Side-chain swaps in a minibinder for a Brachybacterium phospholipase A2 family protein

Target sequence: MKRRTMISGGVTMMAALGVSSTANAEESFEAAKKRVDAAIAEYTYTTGVDGLSRVDVAAARDAGETEEILSALQTYNNYLDDAIVPEGIAPRASFPVYGNWCGPGHSGPGAPIDLLDRMCKNHDECYARKGYFDCGCDQGLLYIMKKDYAKLSTKAKAVSIGITAAISASMTVHGC

Starting binder: QDIAEMIAGMSPDDLIFFLMSNPDDDDDEEEIIRILMEKAKANGDTDLWKFLAWMFKEVQKRKRERRKRR

This is the structural model for those sequences.
Amino acid sequence: MKRRTMISGGVTMMAALGVSSTANAEESFEAAKKRVDAAIAEYTYTTGVDGLSRVDVAAARDAGETEEILSALQTYNNYLDDAIVPEGIAPRASFPVYGNWCGPGHSGPGAPIDLLDRMCKNHDECYARKGYFDCGCDQGLLYIMKKDYAKLSTKAKAVSIGITAAISASMTVHGC
Amino acid sequence: QDIAEMIAGMSPDDLIFFLMSNPDDDDDEEEIIRILMEKAKANGDTDLWKFLAWMFKEVQKRKRERRKRR
């Protein structure tokens, strides 16, 4: 198995089991997305059922990826696992990915707990009104998550990048 | 139709959320998008303008399909 080259930059980010990652407390959306996209590419495998790649989060953890990256990767998988369910296969129990509204099939009740959860609520309502996988609903979510990334908490930032990657992949599959 | 009054005073985030979940009427949606595209161009907000241009194309597609059914 090829060894994972740790992320490097002006500040080396610490992995749980090793040293060599750059820590960016106020990392931009684009930098965070680039890191997560690279991790997806590094640890990916294809299920074959829907043509969408999934990520081996256990391998990423064993390679020493940060909890921020692991959270994004797990979010990515969770969103894709419930977004495309082959006929005749019962979906796995939908677990909340975040808050009251983030996660496939996770639609309240209750007020959203923060800004990210509000974005998820609006996206859920968009699907309810316009239909599942509506390209406009998905593009709107991607836009607002990028626009307001800096306003998100550290935990919400990691989740938002995972959702961004999953929705982007879903949009490609659905011809957006 | 008081689209300009309806969206007056909305924050940029609220306007985007509004577009994602409303309106049901394609003509109202198109008018809102046109107003926001003019604002985005005036402010030099290229990312917002590109998003709105994409939504505009989707609305035009829906309106063409609606006319075919009439």
């Amino acid at each position: 198995m090829k060894r994972r080259t740790m992320i490097s930059g002006g500040v080396t980010m610490m992995a749980a089991l090793g040293v060599s990652s750059t820590a960016n407390a106020e990392e931009s959306f684009e930098a965070a997305k680039k890191r997560v996209d690279a991790a997806i590419a590094e640890y990916t495998y294809t299920t074959g059922v829907d043509g969408l790649s999934r990520v081996d989060v256990a391998a990423a953890r064993d390679a020493g990826e940060t909890e921020e990256i692991l959270s994004a990767l797990q979010t990515y998988n969770n969103y894709l696992d419930d977004a495309i369910v082959p006929e005749g296969i019962a979906p796995r129990a939908s677990f909340p990915v975040y808050g009251n509204w983030c996660g496939p099939g996770h639609s309240g009740p209750g007020a959203p707990i923060d800004l990210l959860d509000r974005m998820c609520k609006n996206h859920d309502e968009c699907y309810a009104r316009k239909g599942y996988f509506d390209c406009g609903c998905d593009q709107g979510l991607l836009y607002i998550m990028k626009k307001d990334y800096a306003k998100l908490s550290t935990k919400a930032k990691a989740v938002s990048i995972g959702i961004t990657a999953a929705i982007s992949a879903s949009m490609t599959v659905h011809g957006c | 139709q008081d689209i300009a009054e309806m969206i007056a005073g909305m924050s940029p985030d609220d306007l985007i959320f509004f577009l994602m979940s409303n309106p049901d009427d394609d003509d109202d949606e198109e008018e809102i998008i046109r107003i926001l595209m003019e604002k985005a161009k005036a402010n030099g907000d290229t990312d917002l303008w590109k998003f709105l241009a994409w939504m505009f194309k989707e609305v035009q597609k829906r309106k063409r399909e609606r006319r075919k059914r009439r």

All structures and binding effects here are predictions from modelled interfaces, not measurements.

The first design pairs D14Q with L48V. Binder D14 forms a salt bridge with target R118, and binder L48 rests against target Y143. Is the pair predicted to be beneficial, detrimental or neutral?

Result: Detrimental, so the starting binder remains the parent sequence. No reliable pose emerges. Losing the charge or shortening the leucine could be responsible.

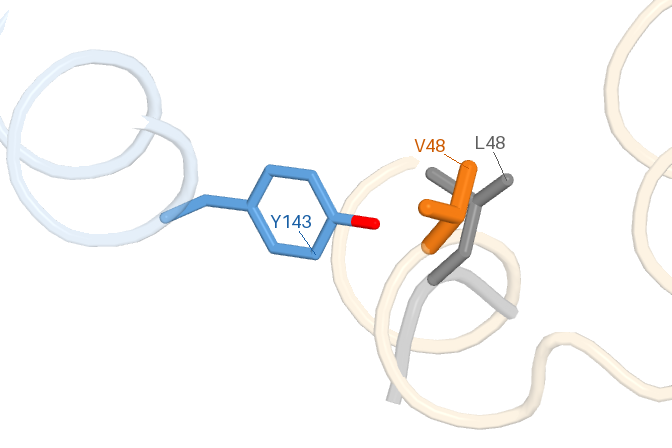
L48V beside target Y143, with the variant laid onto the parent's pose; the old side chain is gray, the new one orange and target residues blue. Dashes in these pictures mark polar contacts in a single prediction; the text counts only contacts that most of the models share.

Binder D13 touches target I144 and bridges to K147 and K151, near the like-charged D148. Binder F17 lies against target R118, M119, N122 and I144. Do D13N and F17W together diminish predicted binding?

Result: No, it is about the same, and the parent sequence stays. N13 trades the salt bridges for a hydrogen bond to target D148, while W17 contacts target N122, H123, C126, L141 and I144. Gains and losses may cancel.

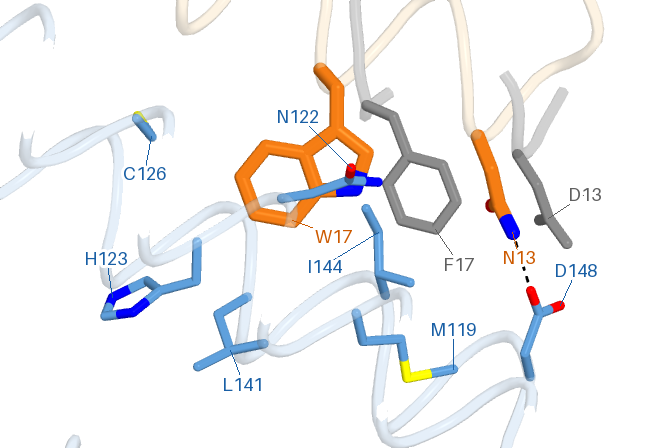
F17W and D13N with target M119, N122, H123, C126, L141, I144 and D148.

Binder I16 touches target Y143 and I144, and binder M20 nestles among target N122, H123, C126, G140 and L141. Does I16F with M20L give the target a stronger predicted partner?

Result: No, a weaker one, which is dropped. The complex cannot be modelled with confidence. Both swaps stay hydrophobic, suggesting that shape matters at one or both positions.

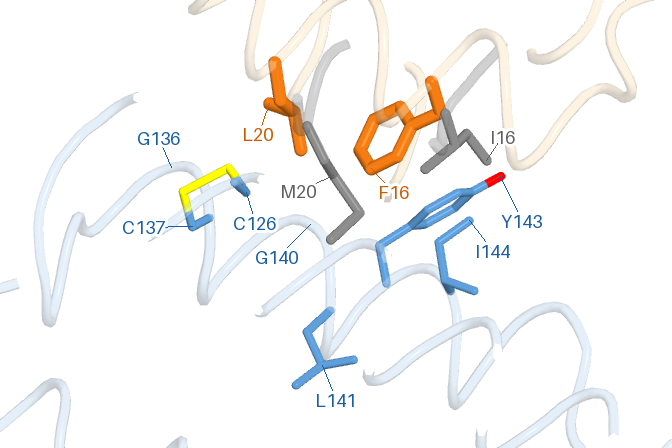
M20L and I16F with target C126, G140, L141, Y143 and I144.

Binder P12, in helix 2, only grazes target K147. Briefly, what does P12S do to predicted binding?

Result: It impairs it, leaving no dependable pose, and is not kept. So faint an original contact does not explain the loss.

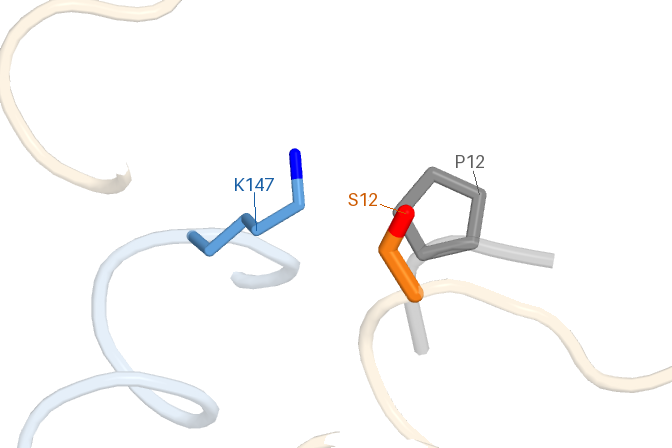
P12S beside target K147.

Binder M55, in helix 4, makes no lasting contact with the target. Is predicted binding worse or better with M55Q?

Result: Far better, and this becomes the parent sequence. Q55 packs against target G136 and hydrogen-bonds to its backbone and to Q139. Glycine leaves backbone accessible, and an amide can probably exploit that where methionine cannot. Binder F17 and S21 also gain hydrogen bonds to target N122, while binder M20 loses its packing on N122 and H123.

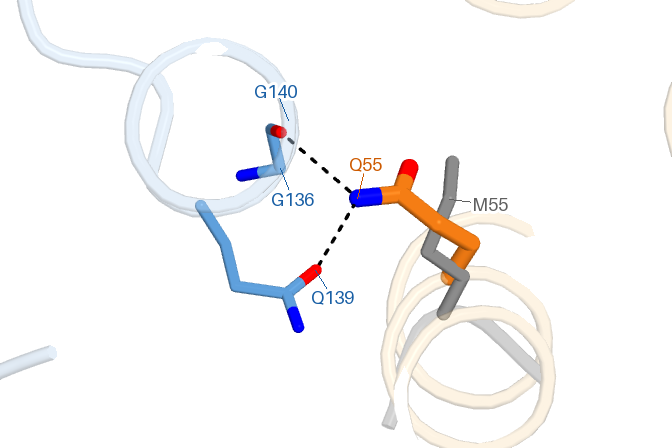
M55Q with target G136, Q139 and G140.

Binder D2 sits in a loop with no steady target contact, and binder E58, in helix 4, brushes target C135 and G136. Which label fits the predicted effect of D2T with E58H: beneficial, detrimental or neutral?

Result: Beneficial, and both swaps join the parent sequence. H58 packs against target C135 and G136 and hydrogen-bonds to D134 and the G136 backbone. Histidine plausibly suits an acidic neighbour better than glutamate does. T2 still has no steady contact, but neither swap is tested alone.

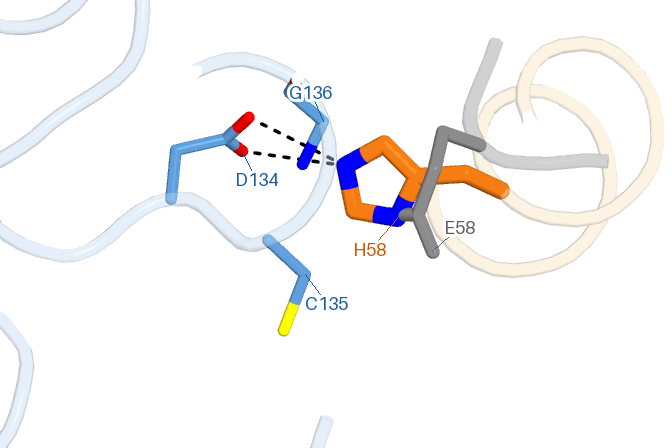
E58H with target D134, C135 and G136.

Binder L19 skims target K130, while binder F51 covers target Q139, G140 and Y143. Is predicted binding diminished by L19F with F51M?

Result: Yes, greatly, and the pair is discarded. F19 hardly reaches target K130 either, M51 misses target G140, and binder H58 stops packing on target G136. A flat ring at 51 may cover the glycine better, though L19F could share the blame.

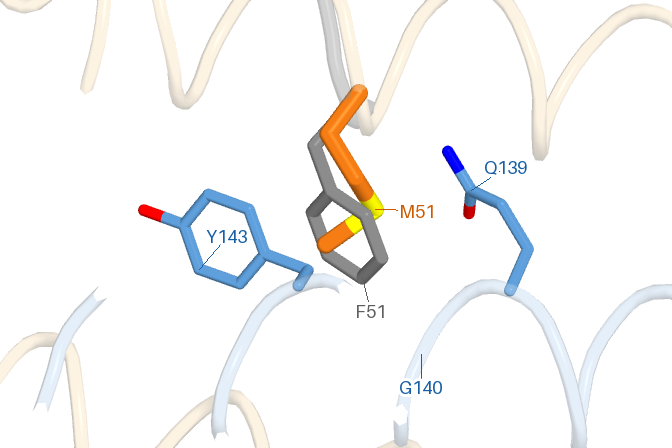
F51M with target Q139, G140 and Y143.

Binder F17 contacts target R118, M119, N122 and I144, and its backbone now hydrogen-bonds to N122. Would F17E make a stronger predicted partner than the parent sequence?

Result: No, a weaker one, so F17 stays. E17 only grazes target R118 and N122, and the bridges from binder D13 to target K151 and binder D14 to target R118 disappear. Despite the nearby arginine, this patch seems to prefer a large nonpolar surface.

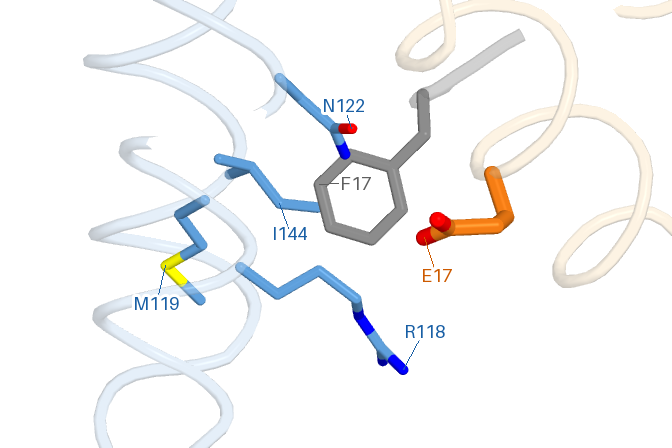
F17E with target R118, M119, N122 and I144.

The next design combines F17G, at the binder residue lying against target M119 and I144, with F51W, at the one covering target G140 and Y143. In brief, what is the predicted effect on binding?

Result: It is severely impaired, with no trustworthy pose, and neither swap is kept. Glycine removes the packing side chain and can loosen a helix, while tryptophan may crowd its site. Their effects cannot be separated.

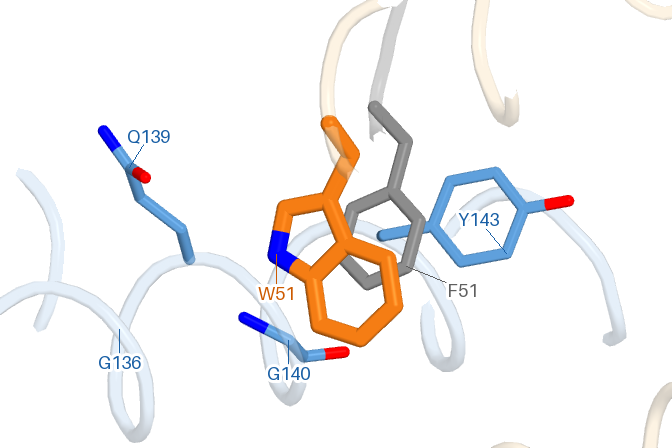
F51W with target G136, Q139, G140 and Y143.

Binder D13 still bridges to target K147 and K151, close to D148. Does D13F make predicted binding worse or better?

Result: Far worse, so D13 stays. F13 packs against target L115, I144 and D148 but forms no salt bridges. Since the design containing D13N loses those bridges at little overall cost, placing a bulky nonpolar ring among charges may be part of the problem.

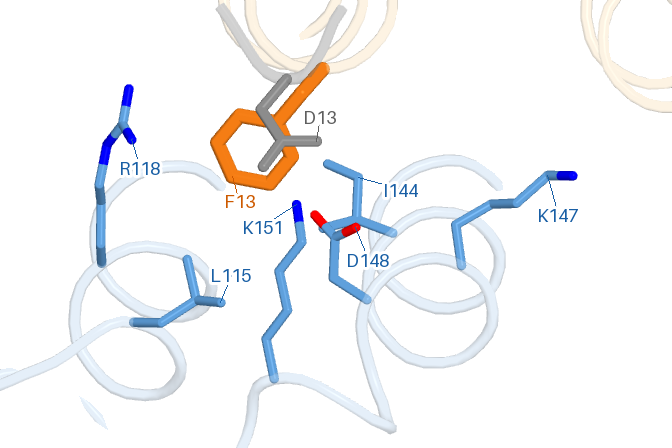
D13F with target L115, I144, K147, D148 and K151.

Binder M20 now rests on target G140, with its backbone hydrogen-bonded to target K130. Would you label the predicted effect of M20T beneficial, detrimental or neutral?

Result: Detrimental, and it is dropped. T20 hydrogen-bonds to target N122 and touches G140 and I144, but the K130 bond goes, as do binder salt bridges to target R118 and K151. A short, branched side chain may seat helix 2 differently from flexible methionine.

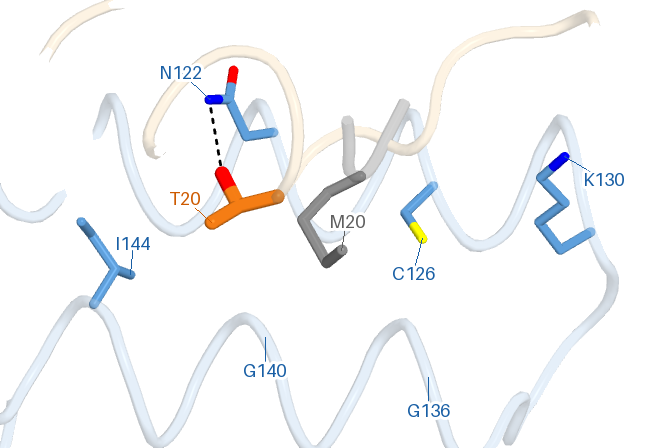
M20T with target N122, K130, G140 and I144.

Another design joins D13F, at the binder's link to target K147 and K151, with P23A, at a binder loop residue in faint contact with target R129. Is predicted binding diminished?

Result: Yes, sharply, and the parent sequence stands. A23 packs against target R129 and K130, and F13 against target R118, M119 and I144. The salt bridges of binder D13 and D14 are lost. D13F alone does similar harm, so it probably accounts for the drop.

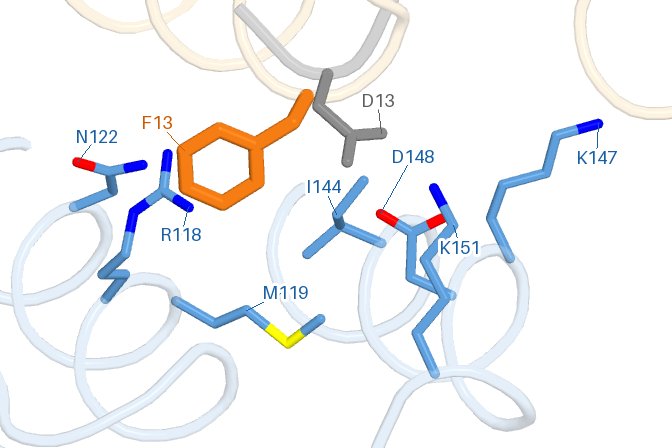
D13F with target R118, M119, I144, K147 and K151.

Binder P12 remains in marginal contact with target K147. Could P12E give the target a stronger predicted partner?

Result: No, a roughly equivalent one, which is not adopted. E12 forms a salt bridge with target K147, and binder I16 now touches that lysine too. An exposed charge pair may gain little over contact with water, or merely offset the loss of proline.

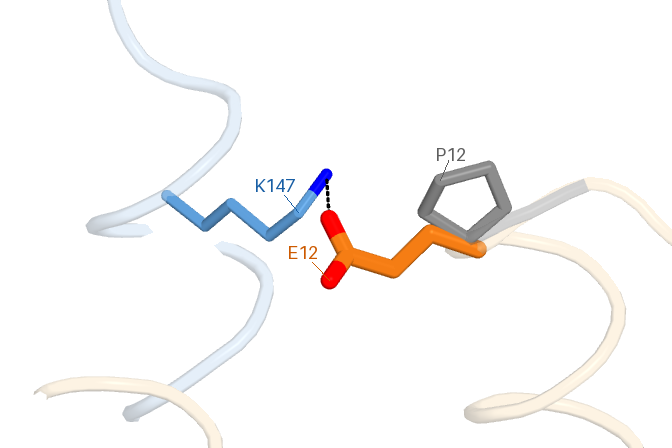
P12E beside target K147.

Here D13F, at the binder aspartate bridging target K147 and K151, comes with K50Q, at a helix 4 residue lacking steady target contact. Briefly, how does the pair affect predicted binding?

Result: It impairs it and is set aside. F13 packs against target L115, I144 and D148, again without salt bridges. The drop is milder than with D13F alone, which the contacts do not explain, as Q50 has no steady partner either.

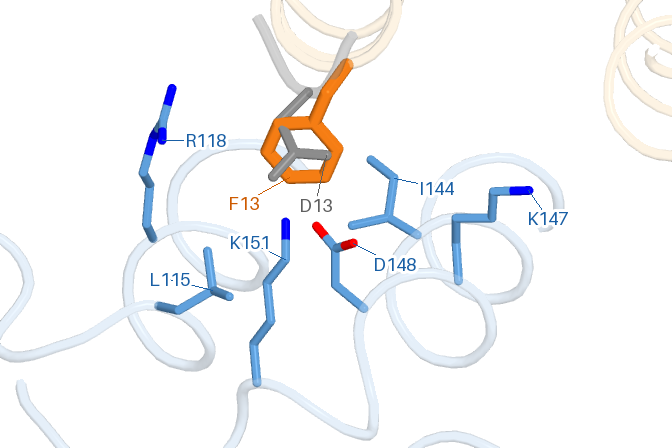
D13F with target L115, I144, K147, D148 and K151.

Binder L48 leans on target Y143. Is predicted binding worse or better with L48F?

Result: Neither; it is essentially unchanged, and L48 stays. F48 rests on the same tyrosine, and binder I16 picks up target K147. The site appears to accept a larger hydrophobic group without rewarding it.

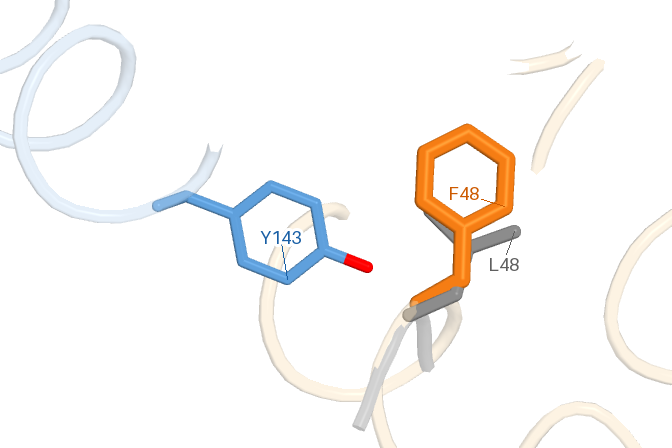
L48F beside target Y143.

The best design overall carries D2T, M55Q and E58H, has a confidently modelled interface and is predicted to bind far better than the start.

Final binder: QTIAEMIAGMSPDDLIFFLMSNPDDDDDEEEIIRILMEKAKANGDTDLWKFLAWQFKHVQKRKRERRKRR

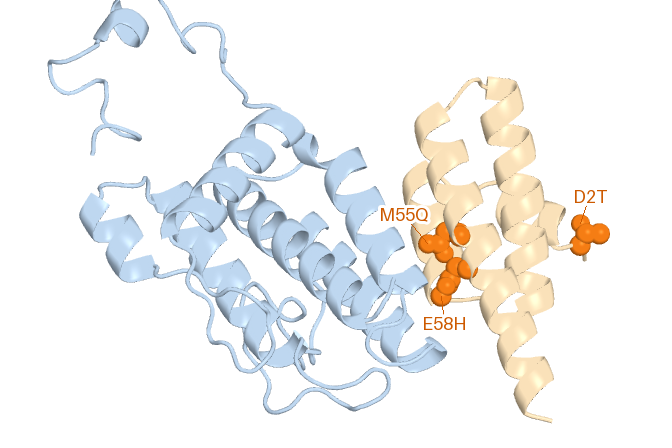
The final complex, with the target pale blue, the binder pale orange and side chains that differ from the start as orange spheres.

For this target, the predictions favor a hydrophobic centre surrounded by well-placed polar groups. On binder helix 2, that means an aromatic residue at 17 against target M119, N122 and I144, with methionine at 20 over target G140 and I16 against target Y143. On helix 4, binder F51 covers target Q139, G140 and Y143, leucine or phenylalanine serves at 48, and W54 contacts target C135, Q139 and M171.

The clearest predicted gain from a single swap is glutamine at binder position 55, hydrogen-bonding to target G136 and Q139. Histidine at 58, introduced together with T2, extends that network to target D134. Around the rim, acidic binder residues meet basic target ones: D13 with K147 and K151, D14 with R118, D24 with R129 and E29 with K130.

The predictions argue against serine at binder position 12, phenylalanine at 13, glutamate at 17 and threonine at 20. Swaps at 14, 16, 19 and 51, along with V48, L20 and G17, fare poorly only in pairs, so their individual costs remain uncertain.